# A helical minibinder against a J domain-containing protein from Fagaceae

The target, a J domain-containing protein from Fagaceae: MAAINTLDIAEEKFGAGKVKEALKLANLVKNLSNCPNVDKYRAAYKVHLAHNDLAVLGLKDDTNYSTDKITEKYLKLVQLLHPNVNSSCAAPSAFQRVTRAWEILTDAPRSGMRLLPPSKRNKAR

The starting binder, 67 residues long: MSAHEQYKVQIENAIERFERRLKKAKSGKGSKKNKKEIRKLRRRLKILESLLKDTEKAIKKEKARRQ

A model of the two together, with the target as the first chain:
């Protein structure tokens, strides 16, 4: 199997707005080969599929995470998504989304803010 | 503004947040917990400063190529 060709198809699916299909193809590459770059592509696609700020950082929708844990996830993701190391077309927008999630979740640590990330309440009203 | 310049702003804002926390930790008591906080903040700043340098090099190279 040509892992590079499969990732090229995943990039085309992402560009067409078919992010779930892009991630499915990247998962197949991960399962069938030891391609070292596939985790970078998977990380970018997963950010775009996330439904909330915690999910953007790869955290379950749980209110018990410390600022340290949230920040560690942020730092790991931005290193994986930086355009110097990530060739996926999904990486630049994923980098910005991850940074925004971290800023929202840690910008003003208040009791209860981690239960309802501020970004959701800003847009609907 | 280019994508690299947008990354630069985001990284600089993050650095500023950690620098403020580091300054507070340095001005406080020299407890074990506080010393651990200082080491953690310095490690996180080192990561972000490395990303900033990579971003700044890319911006400088891009501007030089356009001239």
């Amino acid at each position: 199997m040509a892992a590079i060709n499969t990732l090229d198809i995943a990039e085309e699916k992402f560009g067409a707005g078919k992010v779930k299909e892009a991630l499915k193809l990247a998962n197949l590459v991960k399962n069938l080969s030891n391609c070292p770059n596939v985790d970078k592509y998977r990380a970018a696609y997963k950010v775009h599929l996330a439904h909330n700020d915690l999910a953007v950082l790869g955290l379950k929708d749980d209110t018990n995470y410390s600022t340290d844990k949230i920040t560690e996830k942020y730092l790991k993701l931005v290193q994986l998504l930086h355009p110097n190391v990530n060739s996926s077309c999904a990486a630049p927008s994923a980098f910005q989304r991850v940074t925004r999630a971290w800023e929202i979740l840690t910008d003003a640590p208040r009791s209860g803010m981690r239960l309802l990330p501020p970004s959701k309440r800003n847009k609907a009203r | 503004m280019s994508a690299h310049e947008q990354y630069k702003v985001q990284i600089e804002n993050a650095i500023e947040r950690f620098e403020r926390r580091l300054k507070k930790a340095k001005s406080g008591k020299g407890s074990k917990k506080n010393k651990k906080e200082i080491r953690k903040l310095r490690r996180r700043l080192k990561i972000l400063e490395s990303l900033l340098k990579d971003t700044e090099k890319a911006i400088k190279k891009e501007k030089a190529r356009r001239q």

The site was largely helical. The binder's first helix lay against the target's Pro83, Phe95, Thr99 and Trp102, while its second ran from the target's acidic Asp68 past Leu75 to His82. Below, residues numbered 68 or higher belong to the target, and the rest to the binder. All structures and outcomes here are a model's predictions, plausible but untested by experiment.

## Helix 1 and the face around Phe95 and Trp102

The first candidate combined Gln10→Thr and Arg17→Ile, and predicted affinity fell. Thr10 traded Gln96 for Phe95, while Ile17 stayed against Trp102 but could not replace arginine's hydrogen bonding to Thr106. The pose also shifted, and Ile11 left Phe95, so the cost may have extended beyond the mutated positions.

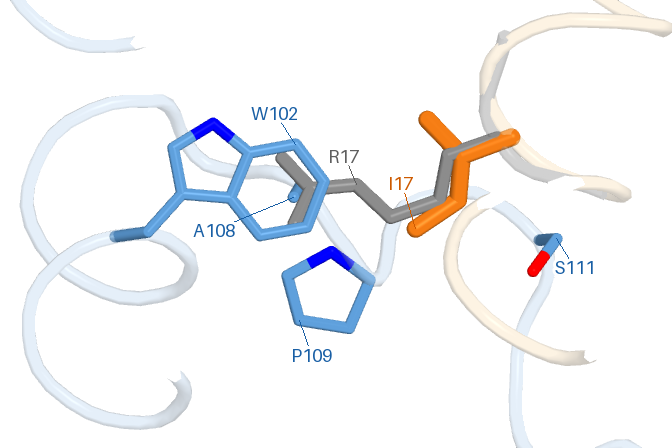
Arg17→Ile near the target's Trp102 and Pro109, with the old binder laid onto the new pose (old side chain gray, new orange, target residues blue). The close-ups each come from a single predicted structure, whose polar contacts are dashed; the text follows the consensus of the predictions, so the two can differ.

With Gln10→Leu and Phe18→Met, predicted binding was improved. Leu10 kept glutamine's contacts with Gln96 and Thr99 and added Phe95, a suitable partner for a nonpolar side chain. Met18 retained Trp102 but lost Thr71. Their contributions could not be separated, and both entered the running best.

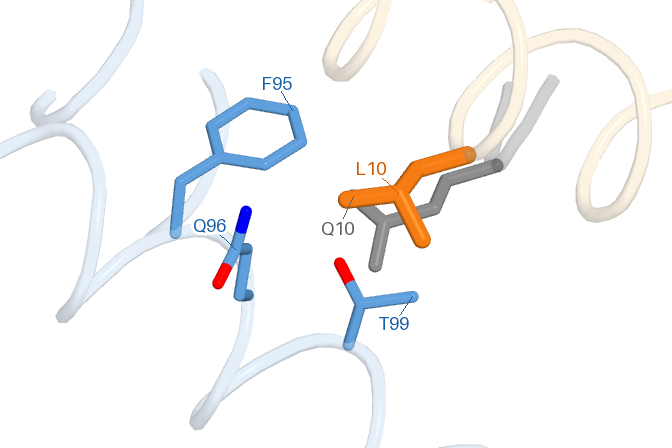
Gln10→Leu beside the target's Phe95, Gln96 and Thr99.

Tyr7→Trp with Leu48→Val sharply reduced predicted binding. Tyr7 had rested against Pro83, Pro92 and Phe95; the larger indole left Pro92 and reached Val78, Leu81 and His82, while Ile11 lost Phe95. On helix 2, the shorter Val48 only grazed Leu75. Either disturbance could have loosened the nonpolar packing.

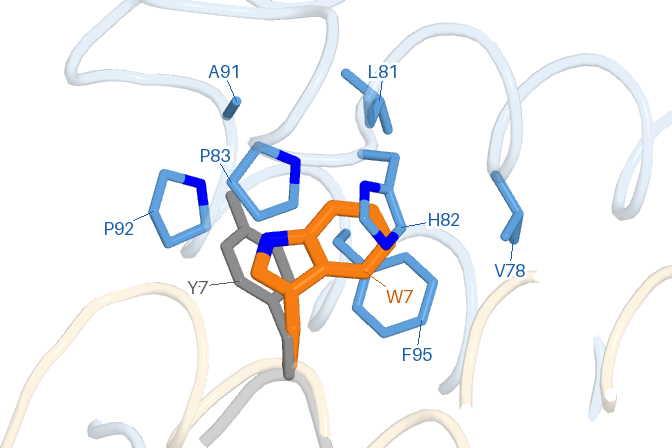
Tyr7→Trp among the target's Val78, Leu81, His82, Pro83 and Phe95.

Next came Ala14→Leu and Ala58→Glu, and predicted affinity fell steeply. Ala14 had sat against Trp102, and Ala58, late in helix 2, had brushed Asn84. The model could not place this binder reliably, so crowding of Trp102 by leucine is only a plausible explanation.

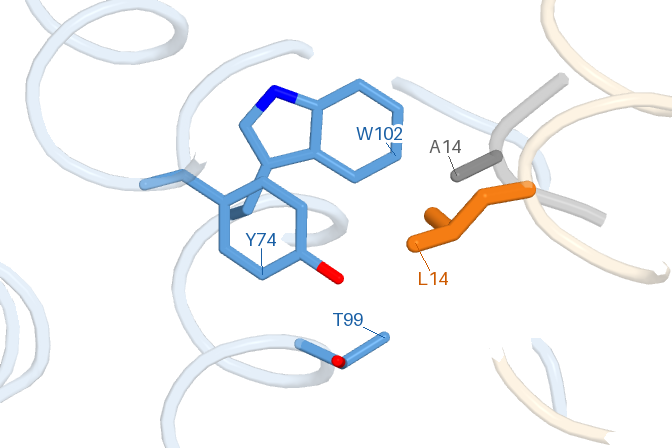
Ala14→Leu with the target's Tyr74, Thr99 and Trp102.

## Where the helices flank Thr71 and Trp102

Met18→Leu together with Arg44→Tyr raised predicted affinity, and both were kept. Leu18 stayed on Trp102. Tyr44 gave up arginine's salt bridge and backbone hydrogen bond to Asp68, but lay across Thr71, Glu72 and Leu75 and hydrogen-bonded to Glu72. Elsewhere, Arg43 formed a salt bridge with Glu72, while Tyr7 and Arg21 bonded to the backbones of Leu81 and Thr106, respectively. The benefit may therefore have been spread across the interface.

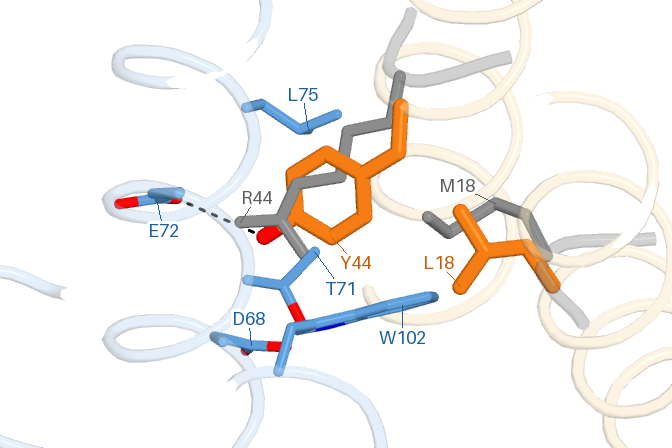
Arg44→Tyr and Met18→Leu with the target's Thr71, Glu72, Leu75 and Trp102.

After Gln6→Asn and Leu18→Arg, predicted binding was greatly reduced, and no dependable pose emerged. Gln6 had hydrogen-bonded to Gln96, and Leu18 had touched Trp102. Putting a charge where phenylalanine, methionine and leucine had all fitted seems the likelier problem.

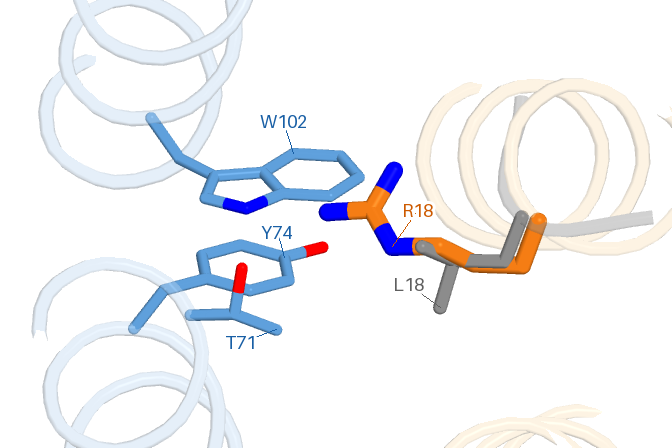
Leu18→Arg, laid onto the earlier design's pose, near the target's Thr71, Tyr74 and Trp102.

The pair Ala14→Glu and Asp54→Asn brought a large fall in predicted affinity, again leaving the binder's placement uncertain. Asp54 had only skimmed His82 and Asn84. Suspicion thus falls on position 14, where both a nonpolar and a charged enlargement had now accompanied loss of the pose, suggesting little room beside Trp102.

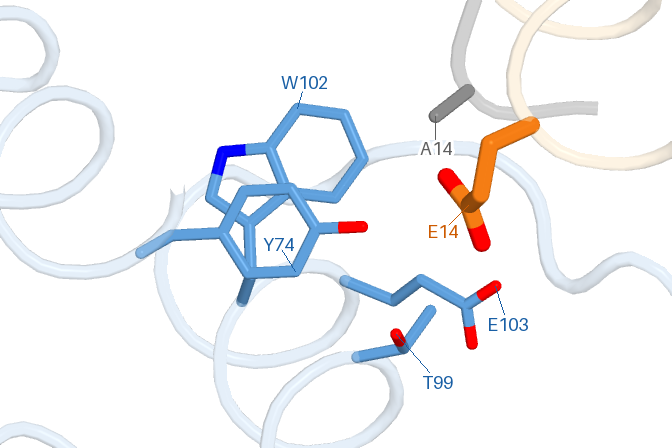
Ala14→Glu with the target's Tyr74, Thr99, Trp102 and Glu103.

## The loops at His82 and Asp107

Combining Tyr7→Trp with Thr55→Leu reduced predicted binding severely. Trp7 kept tyrosine's packing partners and added His82, but lost the hydrogen bond to Leu81's backbone. Leu55 replaced a hydrogen bond to His82 with packing against His82 and Pro83, and Arg21 switched from Thr106 to Asp68. The new contacts, including a Leu51 backbone bond to His82, apparently did not compensate.

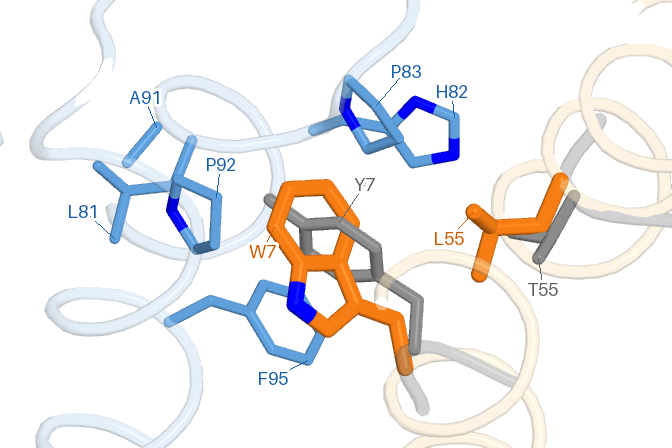
Tyr7→Trp and Thr55→Leu around the target's His82, Pro83 and Phe95.

When Arg17→Ile was paired with Ile47→Gln, predicted affinity fell a long way. Ile17 still met Trp102, but lost arginine's contact with Glu103 and its salt bridge to Asp107. Gln47 exchanged packing against Leu75 and Gln79 for a hydrogen bond to Gln79, and Tyr44's bond to Glu72 disappeared. Arginine probably suited position 17 because its stem could lie on the aromatic ring while its tip reached polar neighbours.

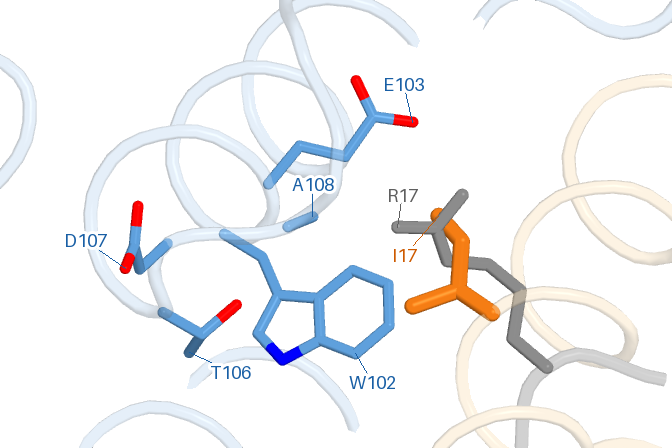
Arg17→Ile near the target's Trp102, Glu103 and Asp107.

Tyr7→Phe and Glu37→Lys improved predicted binding and joined the running best. Lacking the hydroxyl, Phe7 lost the Leu81 bond and settled against Val78, His82, Pro83 and Phe95. Ala3 reached Pro83 and His4 bonded to Asn84, though Leu51 left Val78. Lys37 found no lasting partner, but the mutation removed a negative charge near Asp68, which may have relieved repulsion.

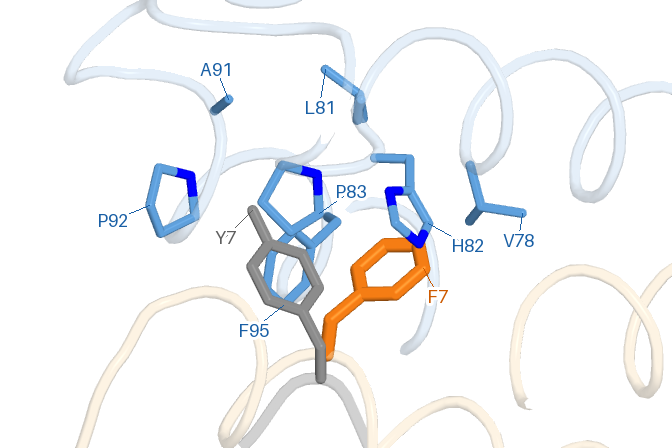
Tyr7→Phe among the target's Val78, His82, Pro83 and Phe95.

With Gln6→Phe and the reversal Phe7→Tyr, predicted affinity fell. Phe6 leaned on Gln96 but could not hydrogen-bond to it as glutamine had. Tyr7 returned to Pro83, Pro92 and Phe95, and the new Ala3 and His4 contacts vanished. Either mutation might have been responsible.

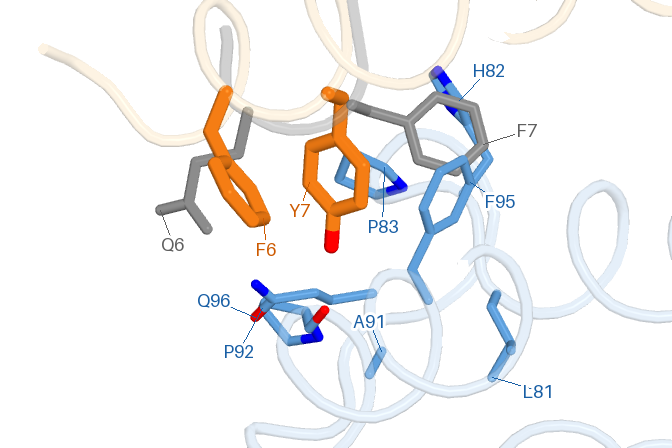
Phe7→Tyr and Gln6→Phe with the target's Pro83, Pro92, Phe95 and Gln96.

The next candidate carried Phe7→Tyr, Lys23→Arg and Ala58→Asn; predicted affinity rose, making it the running best. Tyr7 sat as in the previous candidate, with the same Ala3 and His4 losses, but Asn58 hydrogen-bonded to Asn84 and Leu51 regained Val78. Position 23 made no persistent contact before or after. Tyrosine was evidently acceptable at position 7, which hints that Phe6 caused the preceding fall and that Asn58 helped here.

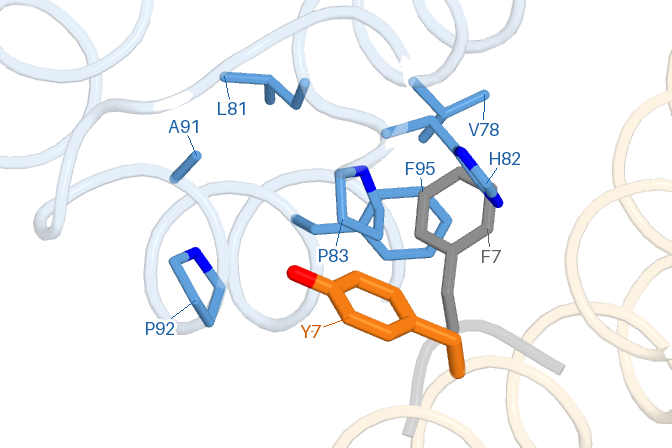
Phe7→Tyr beside the target's Val78, Pro83, Pro92 and Phe95.

## Helix 2 at Glu72 and Leu75, and the core of helix 1

Gln6→Asn with Tyr44→Asn left predicted binding essentially unchanged, and the running best stood. Gln6 by now had no stable partner, and Asn6 scarcely reached Gln96. Asn44 kept only Leu75, and Arg43's bridge to Glu72 was lost, while Ala14 gained Tyr74. The Glu72 interactions thus appeared dispensable in this setting.

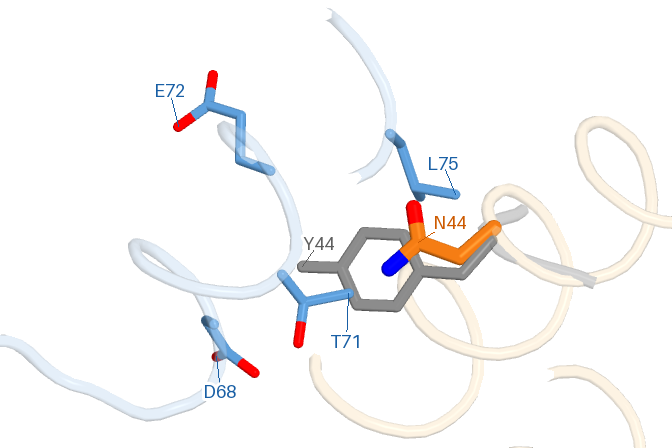
Tyr44→Asn opposite the target's Asp68, Thr71, Glu72 and Leu75.

Pairing Ile11→Ser with the same Tyr44→Asn made predicted affinity fall sharply, with no trustworthy pose. Since Asn44 had just been tolerated, the likely cause was serine, too small and polar to replace isoleucine against Phe95.

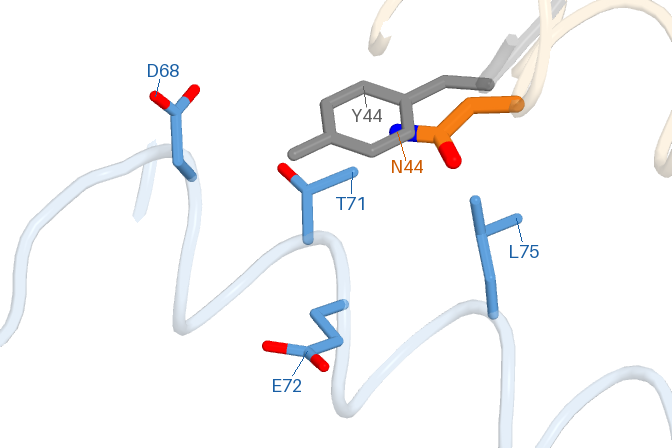
Tyr44→Asn with the target's Thr71, Glu72 and Leu75.

For Ala14→Gly and Tyr44→Trp, predicted binding was about the same, and neither was kept. Gly14 had little contact left with Trp102. Trp44 preserved tyrosine's contacts, including the Glu72 hydrogen bond, and added Asp68, while Arg17 lost a salt bridge to Glu103. Opposing effects may have cancelled, but position 14 seemed to accept shrinking more readily than enlargement.

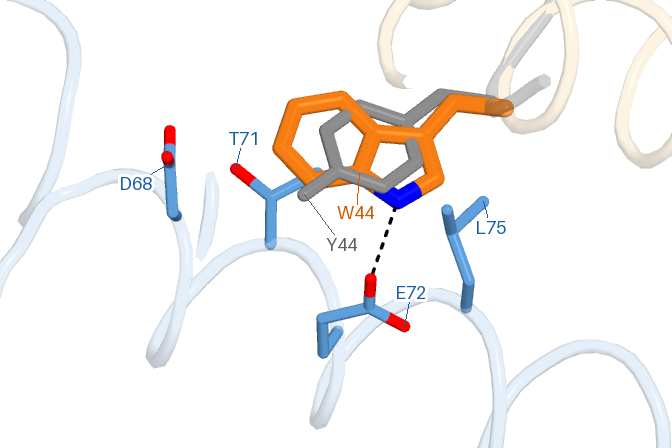
Tyr44→Trp beside the target's Asp68, Thr71, Glu72 and Leu75.

Under Tyr7→Trp and Tyr44→Ser, predicted binding was much reduced. Trp7 left Pro92 for Leu81 and His82, and Ile11 again lost Phe95. Ser44 hardly reached Thr71 and Leu75, and Arg43's bridge to Glu72 broke. Given the tolerance at position 44, tryptophan is the stronger suspect: every candidate carrying Trp7 fared far worse, although it was never tried alone.

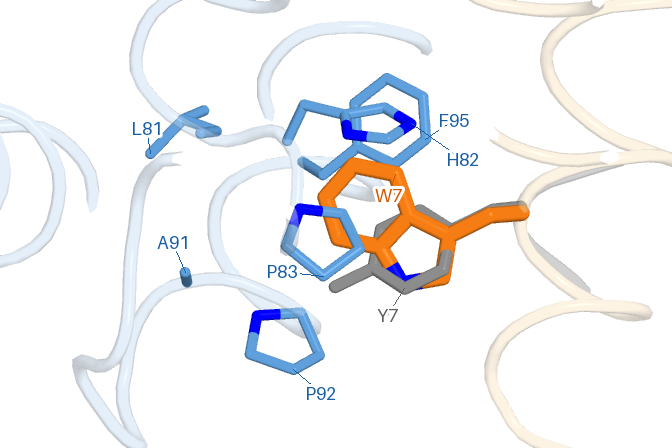
Tyr7→Trp near the target's Leu81, His82, Pro83 and Phe95.

## The whole interface

The best design overall came from the candidate combining Phe7→Tyr, Lys23→Arg and Ala58→Asn: MSAHEQYKVLIENAIERLERRLRKAKSGKGSKKNKKKIRKLRRYLKILESLLKDTEKNIKKEKARRQ

Relative to the start, it carried Gln10→Leu, Phe18→Leu, Lys23→Arg, Glu37→Lys, Arg44→Tyr and Ala58→Asn. Its predicted affinity was far higher, and its interface was modelled with confidence.

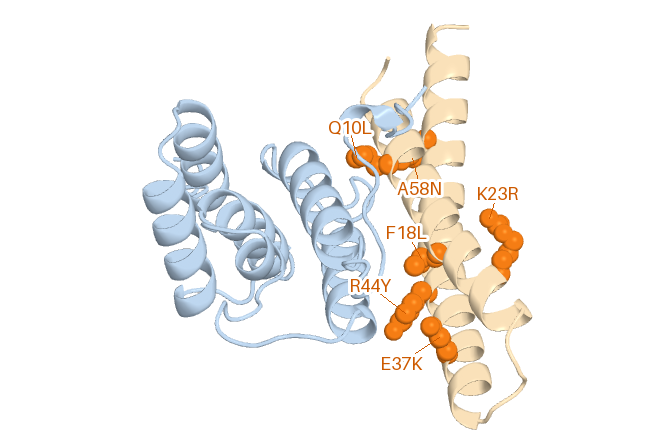
The final complex, with the target pale blue, the binder pale orange and side chains that differ from the start as orange spheres.

The predictions favor a closely fitted, mostly nonpolar stripe on helix 1: tyrosine or phenylalanine at position 7 against Pro83, Leu10 and Ile11 against Phe95, and a small residue at 14 with Leu18 against Trp102. On helix 2, the favored design covered Leu75 and Val78 with Ile47, Leu48 and Leu51, while position 44 accepted tyrosine, tryptophan or asparagine.

Around this core, the predictions favor positive side chains facing the target's acids, with Arg17 near Glu103 and Asp107 and Lys40 near Asp68, and hydrogen-bonding residues at 55 and 58 for His82 and Asn84. Because mutations always came in groups, each preference remains an inference. The choices that looked best avoided were tryptophan at 7, a small polar residue at 11, bulk at 14, isoleucine at 17, a charge at 18 and an acid close to Asp68.